# Reshaping an antibody's interface with Mediator subunit 20

The target is Mediator of RNA polymerase II transcription subunit 20 (mdt-20) from Caenorhabditis briggsae, and the binder is an antibody Fv.

Target sequence: MGVSWVFEAEQTAKSVERILEGIGAELMGQFQVDVIPYNPATPSTDYATNIVMHHSKCPQSTFSICPKTDFRVSPKAVCDRGFDLILGKLAGGLVIDNAGKIEINGNEYNIHSDWTVRVGTATQGTTVKGVVVEVEYDPTVIIVQCREMMAEFIKQVFNKYHETQPEIFKITEKPERYSTLDTMWQYLQIAAKLRKKT

Starting antibody: VH: EVQLVQSGAEVKKPGATVKISCKVSGYTFTDYIMNWVQQAPGKGLEWMGYVDPRTGETDYAEKFQGRVTITADTSTDTAYMELSSLRSEDTAVYYCARDDAWWSDFFDPWGQGTTVTVSS VL: DIQMTQSPSSLSASVGDRVTITCKASQSISSYVDWYQQKPGKAPKLLIIAASSLQSGVPSRFSGSGSGTDFTFTISSLQPEDIATYYCQQSDVSAYTFGGGTKVEIK

Predicted complex (target, then binder):
Amino acid sequence: MGVSWVFEAEQTAKSVERILEGIGAELMGQFQVDVIPYNPATPSTDYATNIVMHHSKCPQSTFSICPKTDFRVSPKAVCDRGFDLILGKLAGGLVIDNAGKIEINGNEYNIHSDWTVRVGTATQGTTVKGVVVEVEYDPTVIIVQCREMMAEFIKQVFNKYHETQPEIFKITEKPERYSTLDTMWQYLQIAAKLRKKT
Amino acid sequence: EVQLVQSGAEVKKPGATVKISCKVSGYTFTDYIMNWVQQAPGKGLEWMGYVDPRTGETDYAEKFQGRVTITADTSTDTAYMELSSLRSEDTAVYYCARDDAWWSDFFDPWGQGTTVTVSS
Amino acid sequence: DIQMTQSPSSLSASVGDRVTITCKASQSISSYVDWYQQKPGKAPKLLIIAASSLQSGVPSRFSGSGSGTDFTFTISSLQPEDIATYYCQQSDVSAYTFGGGTKVEIK
């Protein structure tokens, strides 16, 4: 995966897709991200919710984050696909919160081979919570090499959203190498906000 | 041991502004959300809003939107709640309360409370 | 905003009695209900999260149940130290609204 910039769109998924089609984007298929909270069976002052996530682009991986306000100090791991089954069998430790699950389903587009744009609708159960867009620049994993170019791409395509960079793009946080966990943290931040909207 | 210690009682006139502090100890201030809750005399609890101390991000209850400002000072590990254009119905006890950061929004622990009296 | 309708507003019971308090949400909030105890002149104290999960250090006579819109808080055997006002709170969406409270007294 390259560097991704994930944001909530105010337009409908169809409206965003029309914009992409209007600039010549090629539909490449479908994608899915899910965000699954696990709560402690016996909570305490120091125990945080564990969030388990999947991205269809990484089909062999399970992402686990115990989020704090700062991603860099949040306990996190990338596990194989068996991790979910292990969590479900550790009775008394963690309890899955199926009702809190956020699913993001949509379409993936390619633009000039270097850009991948994923447009998804976020749902909680049967309730639509919003539209999520992931813009990925494929050729690099170095944020400082592409962040200004990514902002300009978003400005030119959407004329919006480019002024609020993802937190992980700040030089002092993770300037050298971008990872799939950085993408998943962006999805987590957006899903957490969307879940809390009426 | 986690503690939230609030500033002392205030007496204000209608139209004035009050600013209440909540100093934390026993945990990393920037790891958690800080909420503020109002309790009028003989009434129930009413959520006012929150701040994320690391980013300064806020959200406010509709009732208080436009009059409340919630801030955090990471150099002193202190959250603040400022309420402007005070009315007699703003006479209440005000609490700060810590929130688990992201997903489950239960409040633990709470500050001891600060009484604000608004009288002419 | 989601309305939390808590009942009764007050009750009187004897030591050892089973006490039941209910909250109804104006829309489904899944299991995102928390229960607090507030003694006179004190800050609220968290007892239960996610409808049924007891906070560490909370006596086992306290319990909670429910999902969707209807939630129940129970004290299985009322003790003198349980004199307090009890609040439910929905924690599904902001604004995190509280129920009106239930004052529990000893006869």

Numbering runs sequentially along each chain. Every structure and outcome here is computed, so read the effects on binding as plausible estimates, not measurements.

The site centers on a positively charged stretch of target helix carrying Lys193, Arg195 and Lys196. Heavy-chain Trp102 and Trp103 rest on an adjoining nonpolar patch, while the light chain reaches target Pro43, Asp97 and the C-terminal tail. Each candidate is built from and compared with the baseline, the best design so far.

## 1. Heavy-chain Asp31Asn and light-chain Ser30Ile

Heavy-chain Asp31 lies against target Lys68, and light-chain Ser30 grazes target Ala99. The pair is predicted to weaken binding and is dropped.

The calculation cannot place this antibody reliably. Losing a negative charge beside a lysine may hurt, but the bulkier isoleucine could also be responsible.

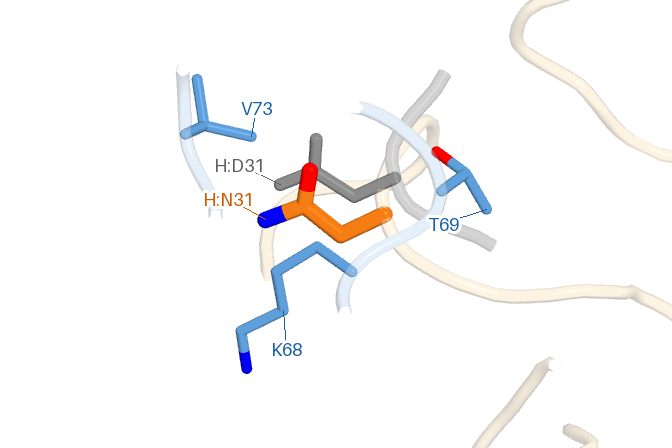
Heavy-chain Asp31Asn, with the old side chain in gray, the new one in orange, and target Lys68, Thr69 and Val73 in blue. Only one of the repeated predictions is pictured each time, with dashes for its possible hydrogen bonds; the text follows the consensus of the predictions, so the two can differ.

## 2. Heavy-chain Glu57Thr

Heavy-chain Glu57 forms a salt bridge with target Lys193. Threonine is strongly disfavored by the calculation, so glutamate stays.

No dependable binding geometry emerges. A short, neutral side chain cannot keep the salt bridge, which probably helps position the antibody.

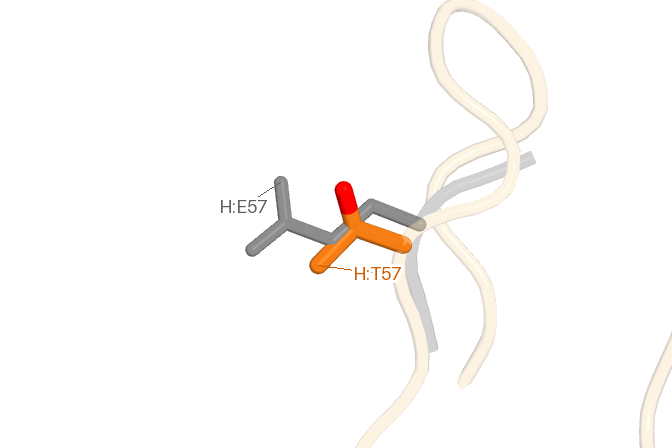
Heavy-chain Glu57Thr, with the old binder laid onto the new pose.

## 3. Light-chain Asp92Tyr/Ala95Pro

Light-chain Asp92 holds target Arg195 through a salt bridge and a backbone hydrogen bond, while Ala95 has no lasting contact. The candidate is predicted to bind better and becomes the baseline.

Tyr92 gives up the salt bridge, keeps the backbone bond and leans on target Gln124. Pro95 has no consistent partner but may stiffen the loop, where light-chain Ser94 gains a backbone hydrogen bond to target Thr198. Either replacement could supply the benefit.

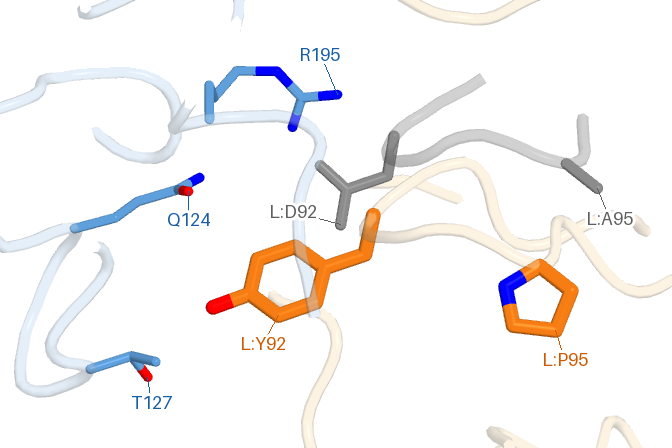
Light-chain Asp92Tyr/Ala95Pro with target Gln124, Thr127 and Arg195.

## 4. Heavy-chain Asp52Lys

Heavy-chain Asp52 makes no persistent contact with the target. Reversing its charge is predicted to destabilize the complex severely, and the baseline stands.

There is no trustworthy pose to inspect, but repulsion is plausible, since this loop faces target Lys193.

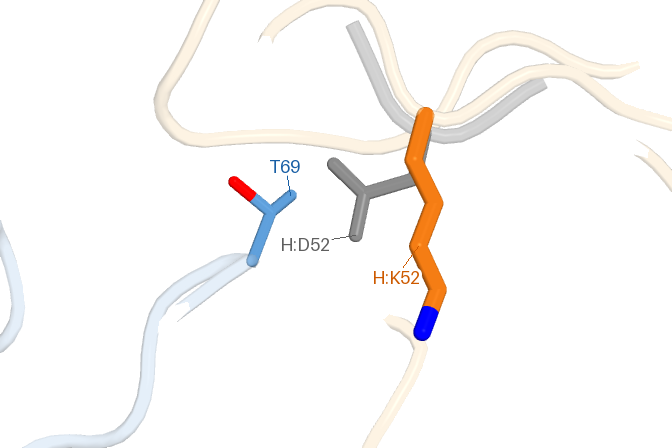
Heavy-chain Asp52Lys with target Thr69, the old binder overlaid on the new pose.

## 5. Heavy-chain Thr55Ser

Heavy-chain Thr55, in the same loop, also lacks a regular partner. The predicted effect of serine is negative, so it is not kept.

Ser55 hydrogen-bonds to target Lys193, but the antibody shifts. Heavy-chain Glu57 approaches the like-charged target Glu8, and heavy-chain Arg98 loses its hydrogen bond to target Thr45. These costs may outweigh the gain.

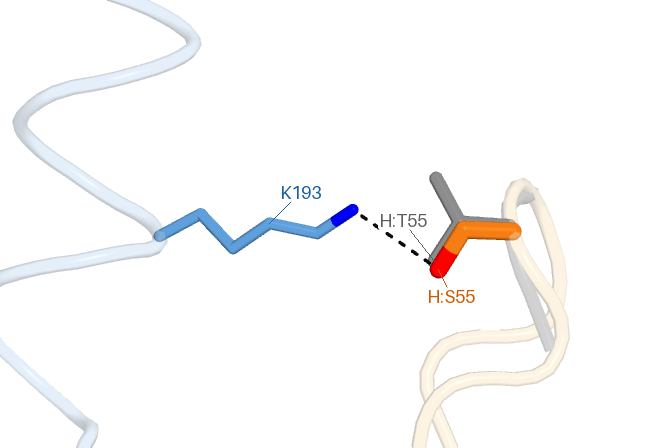
Heavy-chain Thr55Ser with target Lys193, the old binder superimposed on the new pose.

## 6. Heavy-chain Thr55Asn

The same unengaged threonine now becomes asparagine. Predicted binding is essentially unchanged, and the baseline keeps Thr55.

Asn55 finds no stable partner either. Changes elsewhere may cancel out: heavy-chain Ile33 meets target Lys196, while heavy-chain Trp102 loses touch with target Ala192.

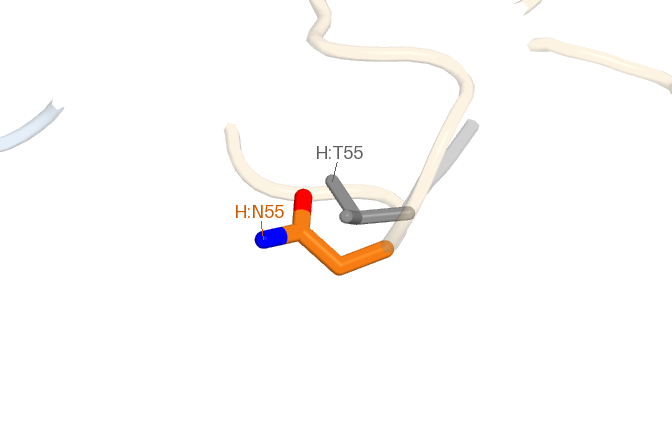
Close-up of heavy-chain Thr55Asn.

## 7. Light-chain Tyr92Glu/Pro95Ala

Light-chain Tyr92 touches target Gln124 and bonds through its backbone to target Arg195, while Pro95 has no firm contact. This candidate is predicted to bind far worse and is set aside.

Its placement is uncertain. It differs from the starting antibody only by glutamate instead of aspartate at position 92, which suggests that negative charge near target Arg195 is not enough in itself.

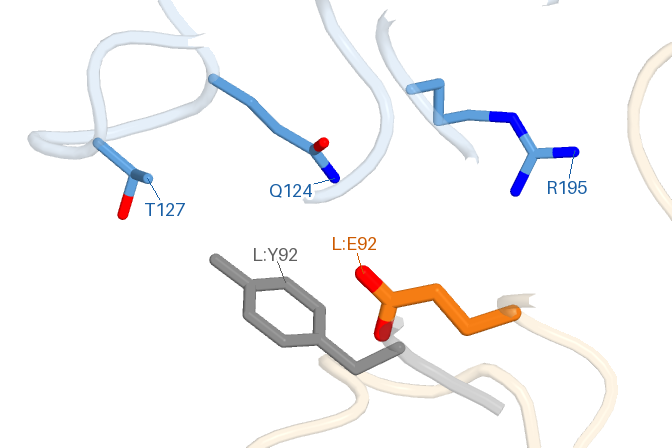
Light-chain Tyr92Glu with target Gln124, Thr127 and Arg195.

## 8. Heavy-chain Thr55Asp

Heavy-chain Thr55, still without a lasting contact, becomes aspartate. The replacement is predicted to strengthen binding and joins the baseline.

Heavy-chain Asp55 and Asp52 both form salt bridges with target Lys193, and heavy-chain Glu57 gains one with target Lys197, although hydrogen bonds to target Thr45 are lost. Since similarly sized asparagine makes little difference and serine is disfavored, charge is the likely advantage.

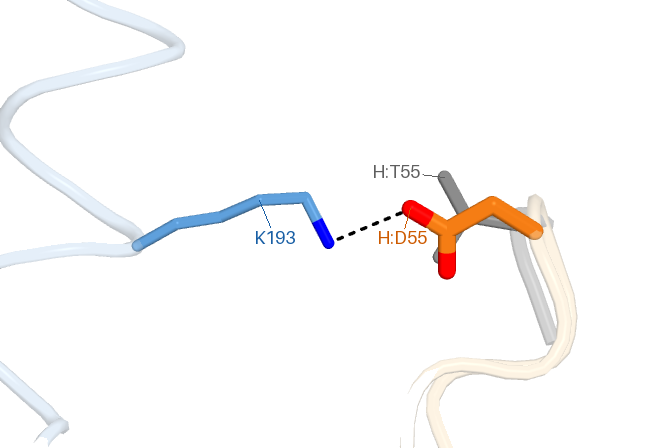
Heavy-chain Thr55Asp with target Lys193, the old binder laid onto the new pose.

## 9. Heavy-chain Asp100His

Heavy-chain Asp100, in the CDR-H3 loop, hydrogen-bonds to target Lys196 through its backbone. Histidine is neither favored nor disfavored by the calculation and is not adopted.

His100 sits against target Tyr47 and bonds to the backbone of target Thr45. However, the pose moves, and heavy-chain Asp52 and Glu57 lose their salt bridges to target Lys193, perhaps an even trade.

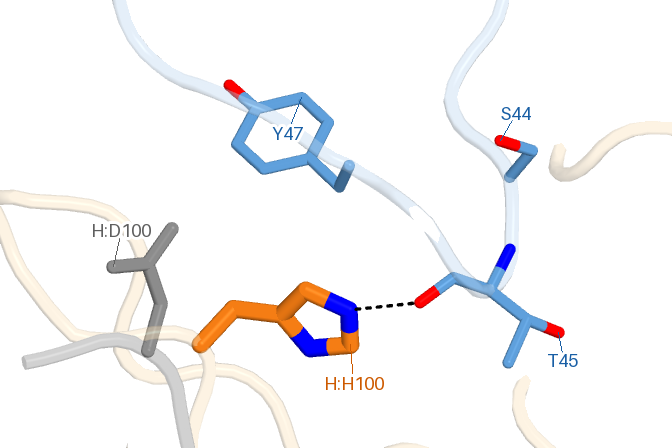
Heavy-chain Asp100His with target Ser44, Thr45 and Tyr47, the old binder overlaid on the new pose.

## 10. Heavy-chain Asp100Arg

Heavy-chain Asp100, with its backbone bond to target Lys196, now becomes arginine. This is predicted to stabilize the complex and is carried forward.

Arg100 lies along target Tyr47 and hydrogen-bonds to it and to target Thr49. Target Lys196 gains a salt bridge with heavy-chain Asp99 and contacts with heavy-chain Tyr50 and light-chain Tyr96. Arginine's length may let it reach the target loop without the shift seen with histidine.

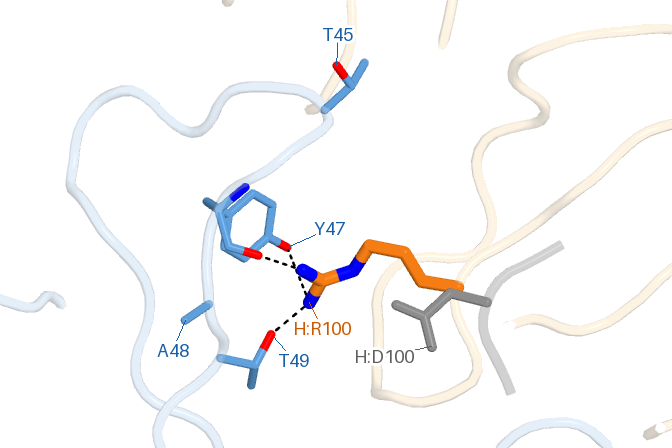
Heavy-chain Asp100Arg with target Thr45, Tyr47, Ala48 and Thr49.

## 11. Heavy-chain Ile33Tyr/Tyr50Trp

Heavy-chain Ile33 and Tyr50 both rest against target Lys196. The predicted effect of replacing them is positive, making this the baseline.

Both new rings touch target Lys193 and Lys196. Trp50 also reaches target Lys197 and hydrogen-bonds to the Lys196 backbone. Broad aromatic faces probably suit the lysines' long hydrocarbon stems, though the two contributions cannot be separated.

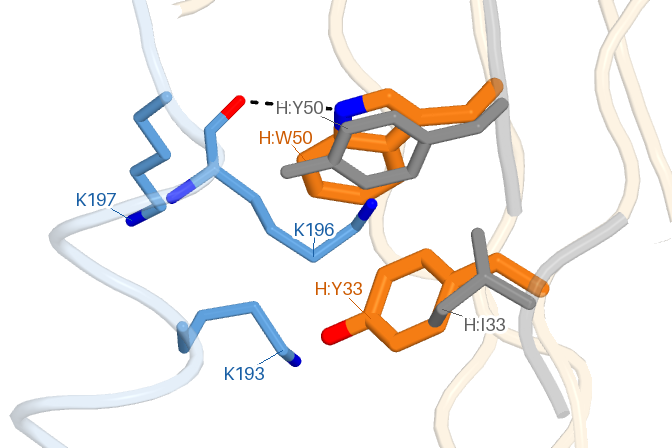
Heavy-chain Ile33Tyr/Tyr50Trp with target Lys193, Lys196 and Lys197.

## 12. Heavy-chain Ser104Thr and light-chain Tyr32Trp

Heavy-chain Ser104 brushes target Thr49 and Arg195, while light-chain Tyr32 touches and hydrogen-bonds to target Asp97. Together the replacements are predicted to weaken binding sharply, and neither is kept.

Trp32 preserves the Asp97 contacts, and Thr104 skims target Asn39 and Thr49. Heavy-chain Trp50 loses its hydrogen bond to target Lys196 and its contact with Lys197, but other contacts form. These changes do not readily explain so large a penalty.

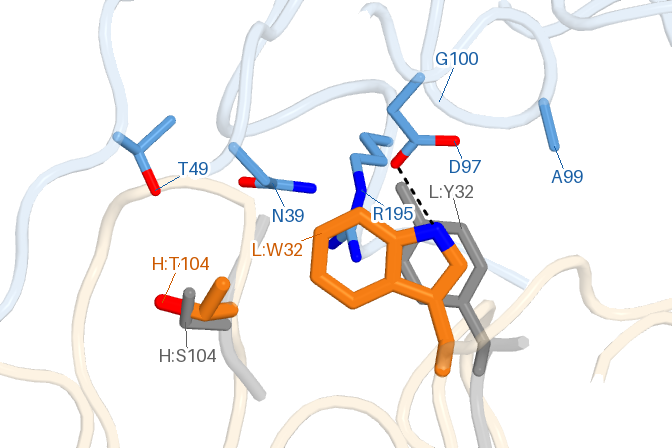
Heavy-chain Ser104Thr and light-chain Tyr32Trp with target residues including Asn39, Thr49, Asp97 and Arg195.

## 13. Heavy-chain Trp102Ile and light-chain Tyr92Thr

Heavy-chain Trp102 nestles among target Pro67, Trp185, Leu188, Gln189 and Ala192. Light-chain Tyr92 now contacts target Ala99 as well as Gln124 and Arg195. The candidate is heavily disfavored by the calculation, so both aromatics stay.

No convincing complex is found. The smaller side chains probably cannot cover the same surfaces, but which loss matters more is unknown.

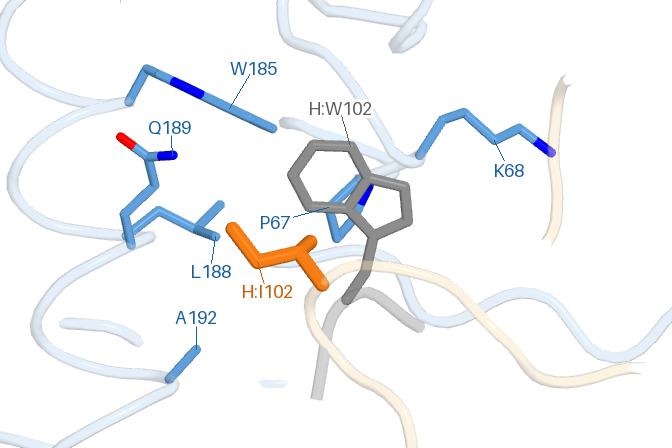
Heavy-chain Trp102Ile with target Pro67, Lys68, Trp185, Leu188, Gln189 and Ala192, the old binder laid onto the new pose.

## 14. Heavy-chain Tyr33Gln/Asp59Tyr

Heavy-chain Tyr33 lies against target Lys193 and Lys196, while heavy-chain Asp59 touches target Lys197 and hydrogen-bonds to Thr198. This version is predicted to bind worse, leaving the baseline unchanged.

Gln33 hydrogen-bonds to Lys196 but no longer covers Lys193, and Tyr59 keeps the hydrogen bonds to Thr198. Heavy-chain Trp50 loses its hold on target Lys196 and Lys197, so the pair may disturb the aromatic packing around the lysines.

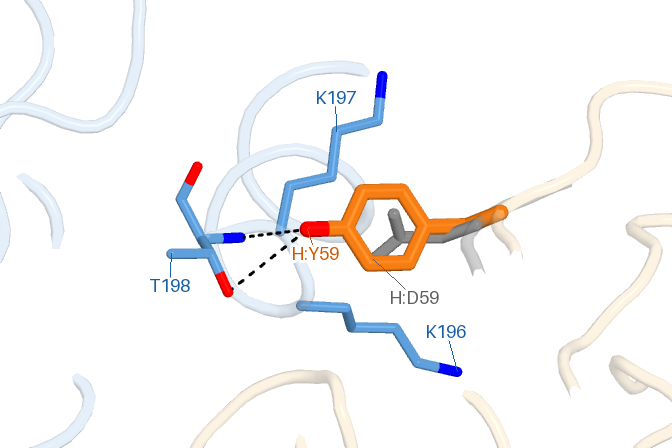
Heavy-chain Asp59Tyr with target Lys196, Lys197 and Thr198.

## The resulting design

Candidate 11 is the best overall and is predicted to bind far better than the start, with a confidently modelled interface. It carries heavy-chain Ile33Tyr/Tyr50Trp/Thr55Asp/Asp100Arg and light-chain Asp92Tyr/Ala95Pro.

Final antibody: VH: EVQLVQSGAEVKKPGATVKISCKVSGYTFTDYYMNWVQQAPGKGLEWMGWVDPRDGETDYAEKFQGRVTITADTSTDTAYMELSSLRSEDTAVYYCARDRAWWSDFFDPWGQGTTVTVSS VL: DIQMTQSPSSLSASVGDRVTITCKASQSISSYVDWYQQKPGKAPKLLIIAASSLQSGVPSRFSGSGSGTDFTFTISSLQPEDIATYYCQQSYVSPYTFGGGTKVEIK

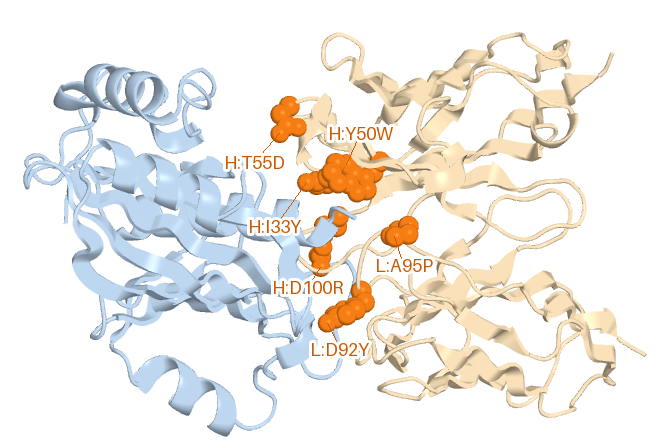
The final complex, with the target in pale blue, the binder in pale orange and side chains that differ from the start as orange spheres.

## What this target wants from a binder

The predictions favor meeting the target's basic stretch with acids at the charged tips and aromatics along the stems. Heavy-chain Asp52, Asp55 and Glu57 surround target Lys193, heavy-chain Asp99 and Asp105 pair with target Lys196, and heavy-chain Tyr33 and Trp50 cover both lysines.

The favored design fills the nonpolar patch around target Leu188 and Ala192 with heavy-chain Trp102 and Trp103, although the latter is never varied. The calculation also prefers arginine, a long hydrogen-bond donor, at heavy-chain position 100, facing the backbone of target Thr45 and Tyr47. On the light chain it favors Tyr92 together with Pro95, with Tyr32 retained against target Asp97.

The predictions argue against removing or reversing the negative charges near target Lys193, shrinking heavy-chain Trp102 and light-chain Tyr92 together, or jointly enlarging heavy-chain Ser104 and light-chain Tyr32. A new hydrogen bond does not ensure better predicted binding, so judge each replacement by what happens across the whole interface.